Mutating a nanobody against a Prevotella CdiA tRNA nuclease domain

The starting design was a nanobody of 124 residues, modelled against a Prevotella protein containing a CdiA C-terminal tRNA nuclease domain. All structures and effects on binding described here came from computer prediction, not from measurement.

Target sequence: MYLDSEKSDKFKASTPDGKIEKFAMDVKTIGKTGKYIIKSTLEKASRQGARTVVLMQGTKKMTRQYVERQISLFQQKSPKRARDKMEYVIVVGASGNVHRHKLK

Starting nanobody sequence: QVQLQESGGGLVQAGGSLRLSCTVSGRTDGIFTMGWFRQAAGKGREFVAAMLVEFGVTYHTDSVKGRFTISKDSAKNTMYLQMNSLKPEDTAVYYCAHSSRFGNLVNEGRYGNWGQGTQVTVSS

In silico complex, binder last:
Amino acid sequence: MYLDSEKSDKFKASTPDGKIEKFAMDVKTIGKTGKYIIKSTLEKASRQGARTVVLMQGTKKMTRQYVERQISLFQQKSPKRARDKMEYVIVVGASGNVHRHKLK
Amino acid sequence: QVQLQESGGGLVQAGGSLRLSCTVSGRTDGIFTMGWFRQAAGKGREFVAAMLVEFGVTYHTDSVKGRFTISKDSAKNTMYLQMNSLKPEDTAVYYCAHSSRFGNLVNEGRYGNWGQGTQVTVSS
């Protein structure tokens, strides 16, 4: 599995003036695990304005349990300004499994 | 209701290229997955590639990695499958599919809407 640098634009949403709205997101491949790797990734993405983060599994050590613990840590211990902005974390497993975590 | 129409299939010599299109109509807002599957004669339908369309994230089965590329044109509500370096074993009916929910990208049972299919035939 590999990341494509496809455009980040969404399907068009109409506005009164007809302009296209873009949505902030970030895509990261997680190649190692540690006590705070995903939590820190989410905090950094939030500082850069992302409201959705897509995490690609880059190691077998990135288990569902590990991801869930990291999201929990983010929701419980990260700065409020980071937590309040993040809406979704989407995890794409190497086998094609996709899980969406709604944070808000 | 989402409706899908494939086009671009045909006969091509081994080593050649084709570009398949899947035009999407109906409700396409929100987060959804589009996929390409194929079915060779006498075989089950198998996964080729998929995209989390809102995010531009793509996933390809290993046998087509590096040769096939899934992409989109959001202005035209069209998904593409660019197929390069075609081999006789790529011969199949190719289907595009849509799911309004996440799940396993390679599991055809997770896709609720399907096109009619387009034949791709690769001669040696």

Residues are numbered sequentially along each chain, without antibody-specific numbering. The nanobody sat mainly on the target's β-strands. In CDR2, Leu52, Phe55 and Val57 covered a largely hydrophobic surface, while Tyr59 hydrogen-bonded to the backbone of target Ala94. CDR3 ran beside target residues 96 to 100, making backbone hydrogen bonds from Gly103 and Leu105. Every mutation below is in the nanobody, and each mutant was made from, and compared with, the best design so far.

1. The first mutant was I31P+F55L+G56S. Phe55 had rested on target Met25, Thr52, Val54 and Ile90, whereas Ile31 only grazed target Arg100, and Gly56 target Glu6 and Lys7. The combination was predicted to be deleterious, and no reliable binding pose emerged. Leucine may have underfilled the phenyl ring's site, although proline and serine could also have restricted the loops.

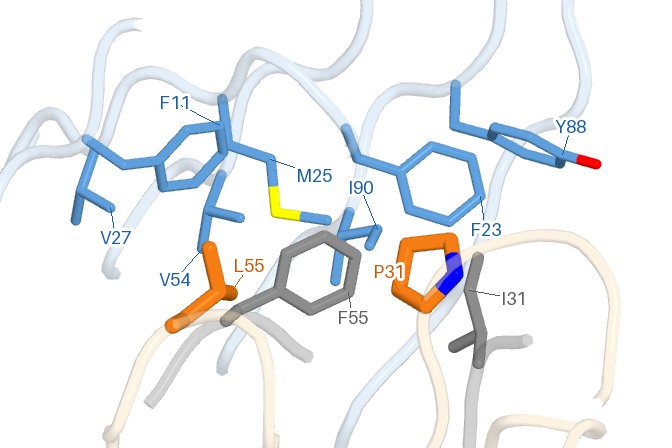
F55L and I31P near target Met25, Val54 and Ile90, with old side chains in gray, new ones in orange and target residues in blue. These views use one predicted model apiece and draw its polar contacts as dashes; the text follows the consensus of the predictions, so the two can differ.

2. F102V+L105R altered CDR3, where Phe102 lay against target Ile90, Val98 and Arg100, and Leu105 against target Gly96 and Val98. The predicted effect was deleterious, with the nanobody no longer confidently placed. Valine has less reach than phenylalanine, and arginine brings charge to a nonpolar contact, so either could have loosened the packing around target Val98.

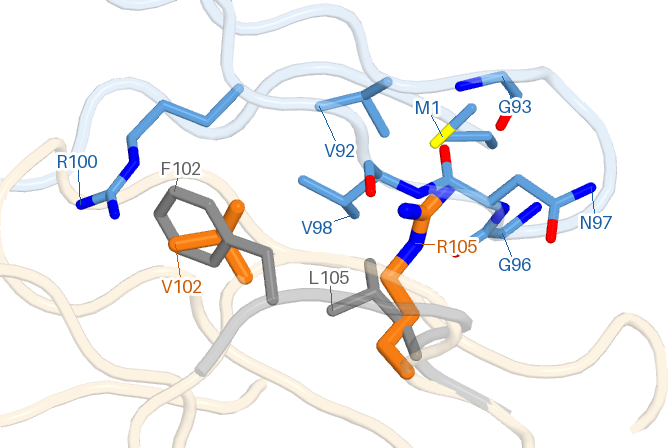
F102V and L105R beside target Gly96, Val98 and Arg100.

3. N104D+L105G replaced Asn104, which hydrogen-bonded to target Asn97, along with its leucine neighbour. This pair was predicted to be deleterious and gave no dependable pose. Aspartate lacks the amide's hydrogen-bond donor, while glycine removes side-chain packing and may leave the backbone too flexible to pair well.

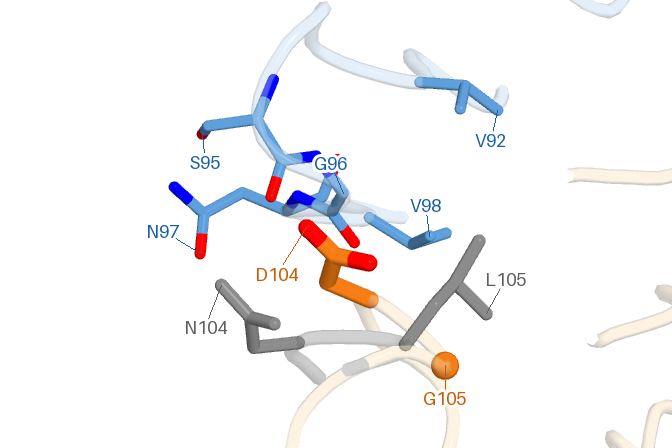
N104D and L105G alongside target Gly96, Asn97 and Val98.

4. G56A+G103H+N104F enlarged the peripheral Gly56, the hydrogen-bonding Asn104 and Gly103, whose backbone paired with that of target Val98. The prediction was deleterious, and the placement became uncertain. Bulky rings may have crowded the closely apposed backbones, and phenylalanine could not replace the side-chain bond to target Asn97.

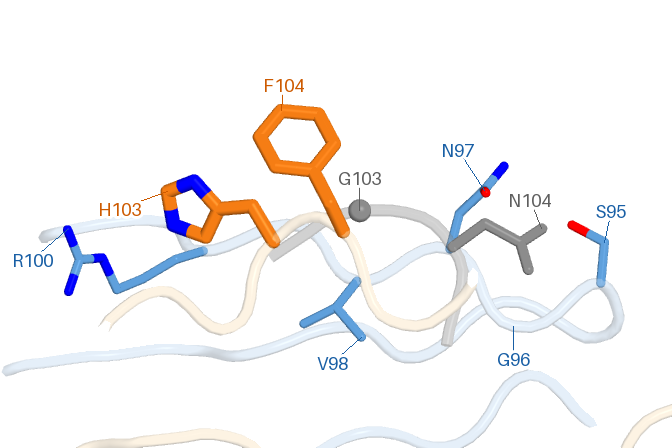
G103H and N104F next to target Asn97, Val98 and Arg100.

5. V57I+L105V exchanged aliphatic residues. Val57 had touched target Val27 and Met56, and Leu105 target Gly96 and Val98. These mutations were predicted to be neutral and were not kept. In a shifted pose, Ile57 met target Met56 and Val92, while Val105 retained the backbone bond and packing with target Gly96 but no longer reached Val98. Both sites apparently tolerated some change in hydrophobic shape.

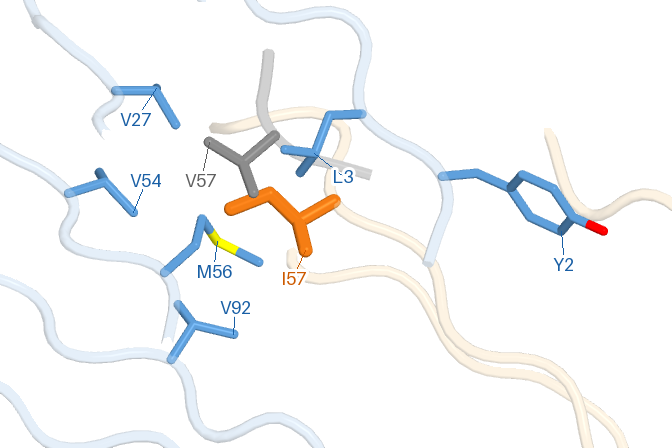
V57I among target Val27, Met56 and Val92.

6. F32H+F102R changed Phe32 in CDR1, which had no persistent target contact, and Phe102, which covered target Ile90, Val98 and Arg100. A deleterious effect was predicted, without a trustworthy pose. Arginine at 102 would put a positive charge near target Arg100, a plausible source of repulsion, though the histidine may also have mattered.

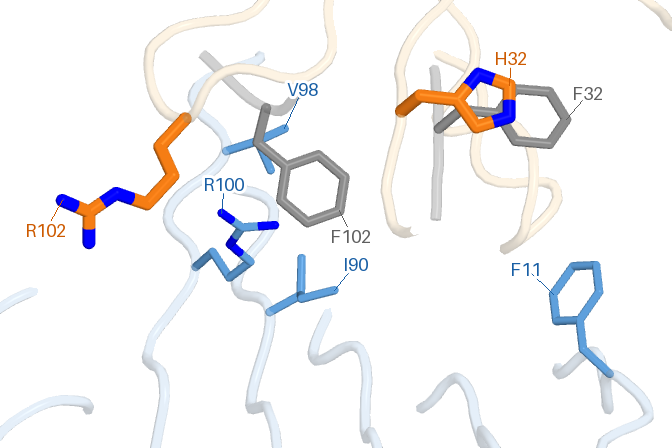
F102R and F32H with target Ile90, Val98 and Arg100.

7. V57G+Y59W+N104M removed the valine lying on target Val27 and Met56, and replaced the residues bonded to target Ala94 and Asn97. Tyr59 had also touched target Met1 and Gly96. The mutant was predicted to be deleterious, and its position could not be established. Losing hydrophobic bulk, the tyrosine hydroxyl and the asparagine amide together probably cost too much.

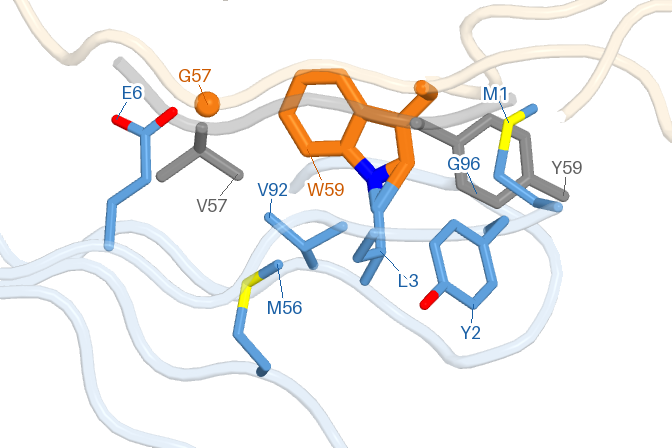
Y59W and V57G near target Met1, Met56 and Gly96.

8. D29E+L105M lengthened Asp29, a CDR1 residue without lasting target contacts, and replaced the leucine on target Gly96 and Val98. This pair was predicted to be beneficial and became the best design so far. The pose shifted, but Met105 kept the same packing partners and backbone bond, and Glu29 remained free. Flexible methionine may have fitted the surface better, although the contacts did not explain the gain.

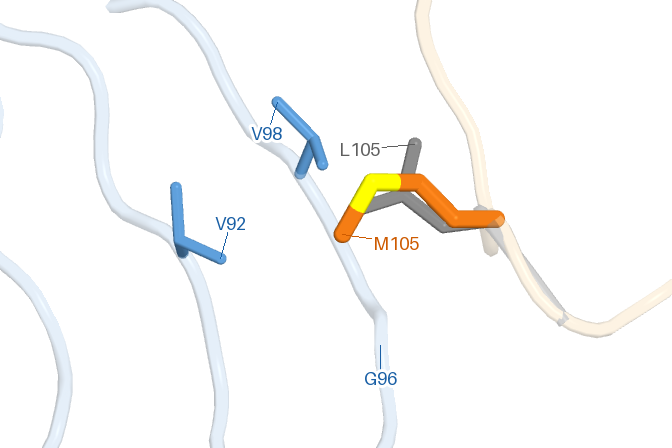
L105M against target Val92, Gly96 and Val98.

9. F32M+F102R paired a methionine in place of the unengaged Phe32 with an arginine in place of the ring on target Ile90, Val98 and Arg100. The outcome was predicted to be strongly deleterious, and no convincing pose was found. The resemblance to mutant 6 suggested that arginine suited position 102 poorly, but Phe32 was lost in both.

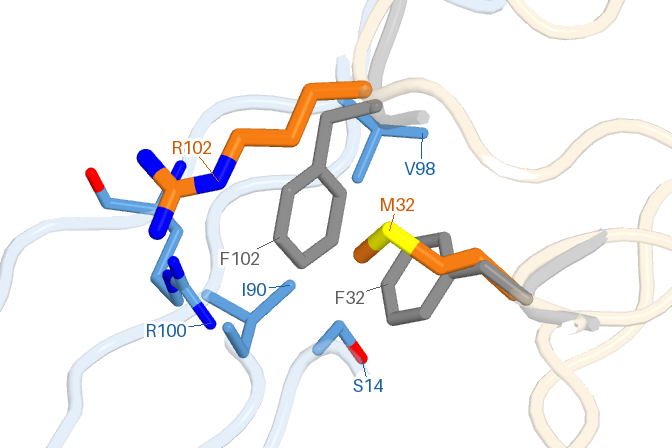
F102R and F32M with target Ser14, Ile90, Val98 and Arg100.

10. R27G+F32Y changed CDR1 residues that had no sustained contact with the target. It was predicted to be deleterious. Neither new residue engaged the target, but the pose moved, bringing Glu54 onto target Met25 and taking Leu52 off target Val98. Exchanging a hydrophobic contact for an acid beside methionine may have been unfavorable, an indirect effect of altering CDR1.

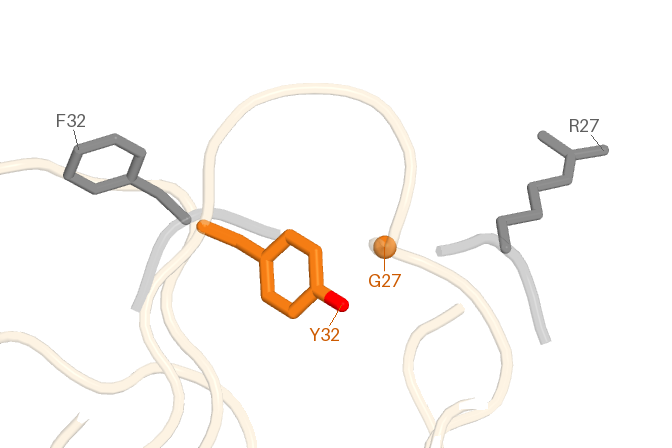
R27G and F32Y, with no target residue near enough to appear.

11. R27N+F32Y revisited the same noncontacting positions, this time with asparagine at 27. The predicted effect was again deleterious, and the pose was now unreliable. No lost side-chain contact accounted for this; Arg27 or Phe32 may have helped to shape the loop.

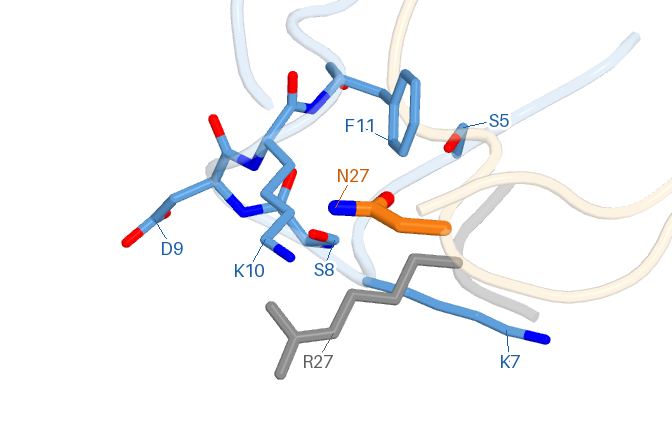
R27N near target residues Lys7 to Phe11.

12. E29M+F32N made position 29 hydrophobic and position 32 polar, where neither had held a stable target contact. These mutations were predicted to be deleterious. The nanobody shifted and both new side chains stayed clear of the target, leaving the cause unresolved.

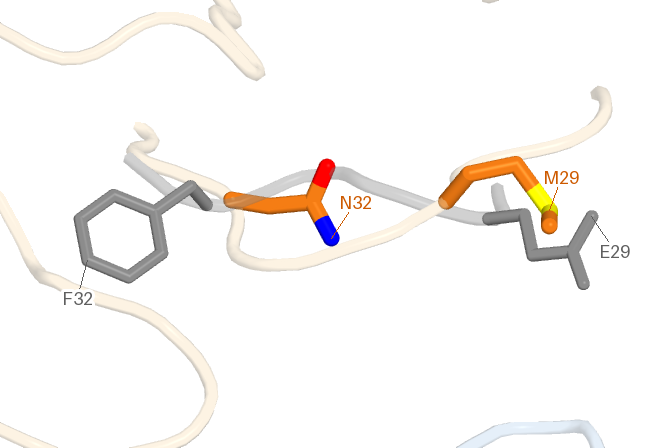
E29M and F32N, with no target residue within drawing range.

13. G30N+F102Y+N104R replaced the noncontacting Gly30, added a hydroxyl to the ring on target Ile90, Val98 and Arg100, and removed the asparagine that touched target Gly96 and bonded to Asn97. Together they were predicted to be deleterious, with no well-defined pose. Arginine may have been too long for position 104, or CDR1 may have needed its glycine; the tyrosine could not be judged separately.

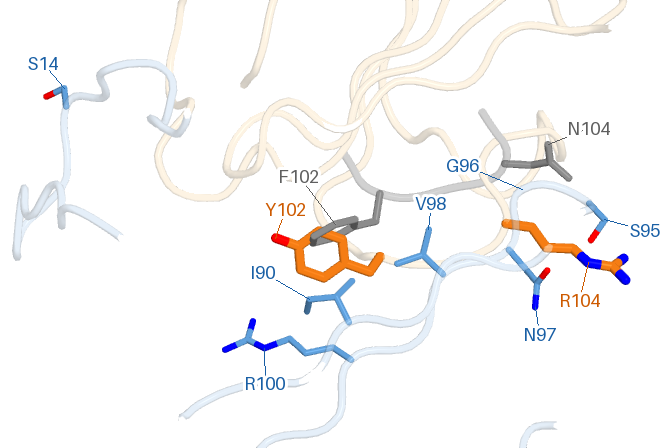
F102Y and N104R beside target Asn97, Val98 and Arg100.

14. E54A+F102Y combined the same tyrosine with shortening of Glu54 in CDR2, which had only brushed target Met1, Ser14 and Ile20. This mutant was predicted to be strongly beneficial and became the best design so far. In a new pose, Tyr102 hydrogen-bonded to target Asp17 and lay against Pro16, Ile90 and Arg100, while Ala54 touched target Ala13. Nanobody Val24 and Ile31 now met target Phe11, and Phe32 met target Thr15. The smaller, uncharged alanine probably let this target loop approach while the hydroxyl secured it. The result also implicated the tyrosine's companions in mutant 13.

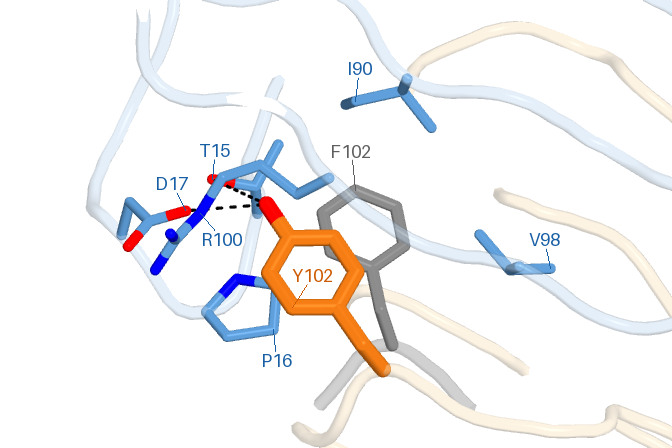
F102Y with target Pro16, Asp17, Ile90 and Arg100.

15. T28K+Y102F placed lysine at a CDR1 position that skimmed target Lys10 and removed the hydroxyl bonded to target Asp17. The prediction was deleterious. Phe102 touched target Pro16, Val98 and Arg100 but lost Asp17 and Ile90, and Lys28 lay loosely by target Lys10 and Lys12. Ile31 gained a backbone bond to target Ser14, and Val53 reached target Ala13, evidently without compensating. This supported a role for the hydroxyl, although repulsion between lysines could have contributed.

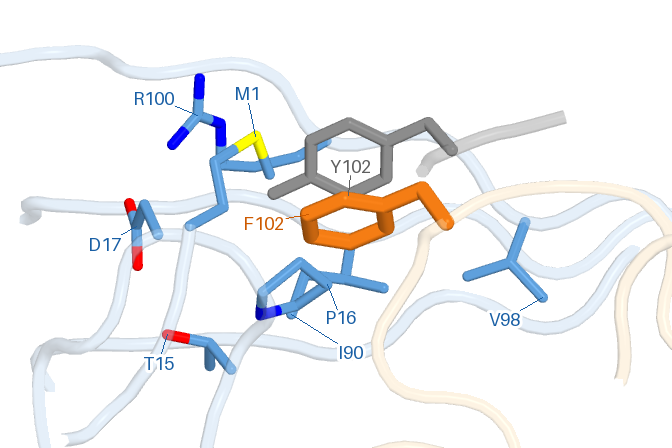
Y102F near target Pro16, Asp17, Val98 and Arg100.

16. E29D+N107D+R110Y restored aspartate at 29, where glutamate had lightly touched target Lys12 and Lys19, and changed CDR3 residues with no regular target contact. The set was predicted to be beneficial and was carried forward. None of the new residues held a contact, yet Phe55 gained target Val27, Tyr102 gained target Val98, and Tyr59 bonded to the backbone of target Gly96. The effect seemed indirect, perhaps through CDR3 shape or a more negative charge facing a lysine-rich target.

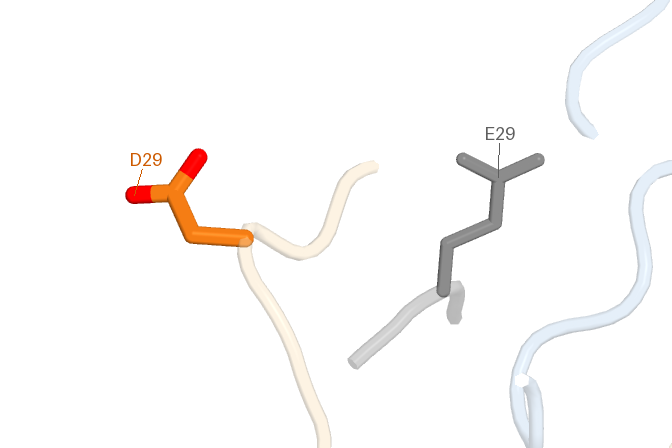
E29D, with no target residue close enough to be shown.

17. F32L+G103D replaced Phe32, by now resting on target Thr15, Pro16 and Val98, and the glycine paired with the backbone of target Val98. It was predicted to be strongly deleterious, and no credible pose remained. Aspartate may have forced charge and bulk into a tight backbone contact, while leucine offered less surface than the ring.

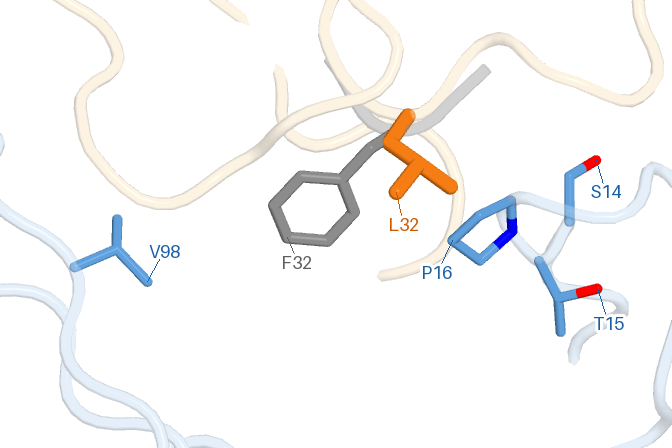
F32L near target Thr15, Pro16 and Val98.

Mutant 16 was the best design overall, with a confidently modelled interface and much better predicted binding than the start. Because position 29 had reverted, its net mutations were E54A+F102Y+L105M+N107D+R110Y.

Final nanobody sequence: QVQLQESGGGLVQAGGSLRLSCTVSGRTDGIFTMGWFRQAAGKGREFVAAMLVAFGVTYHTDSVKGRFTISKDSAKNTMYLQMNSLKPEDTAVYYCAHSSRYGNMVDEGYYGNWGQGTQVTVSS

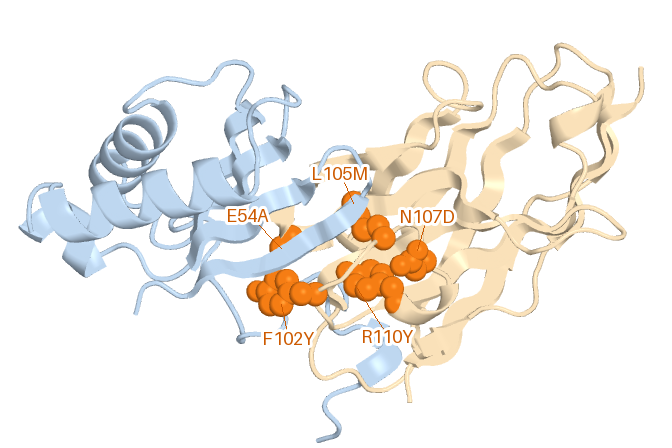
The final complex, with the target in pale blue, the nanobody in pale orange and side chains differing from the start as orange spheres.

Against this target, the predictions favored hydrophobic cover of the strands, backbone pairing along target Gly96 to Val98, and engagement of the loop spanning target Lys10 to Asp17. In CDR2, this meant a large ring at 55 over target Met25, Val27, Val54 and Ile90, aliphatic residues at 52 and 57, a small uncharged residue at 54, and Tyr59 bonded to the target backbone at 94 to 96. In CDR3, it meant tyrosine at 102 to reach target Asp17, glycine at 103, asparagine at 104 and a hydrophobic residue at 105, with methionine in the best design. Phe32 covered target Thr15 and Pro16, while nanobody Val24, Ile31, Met34 and Val53 gathered around target Phe11.

The predictions disfavored mutants with arginine or valine at 102, arginine or glycine at 105, or any tested replacement of Phe32, Gly103 or Asn104. Since mutations were always made in groups, these preferences remain inferences about individual positions.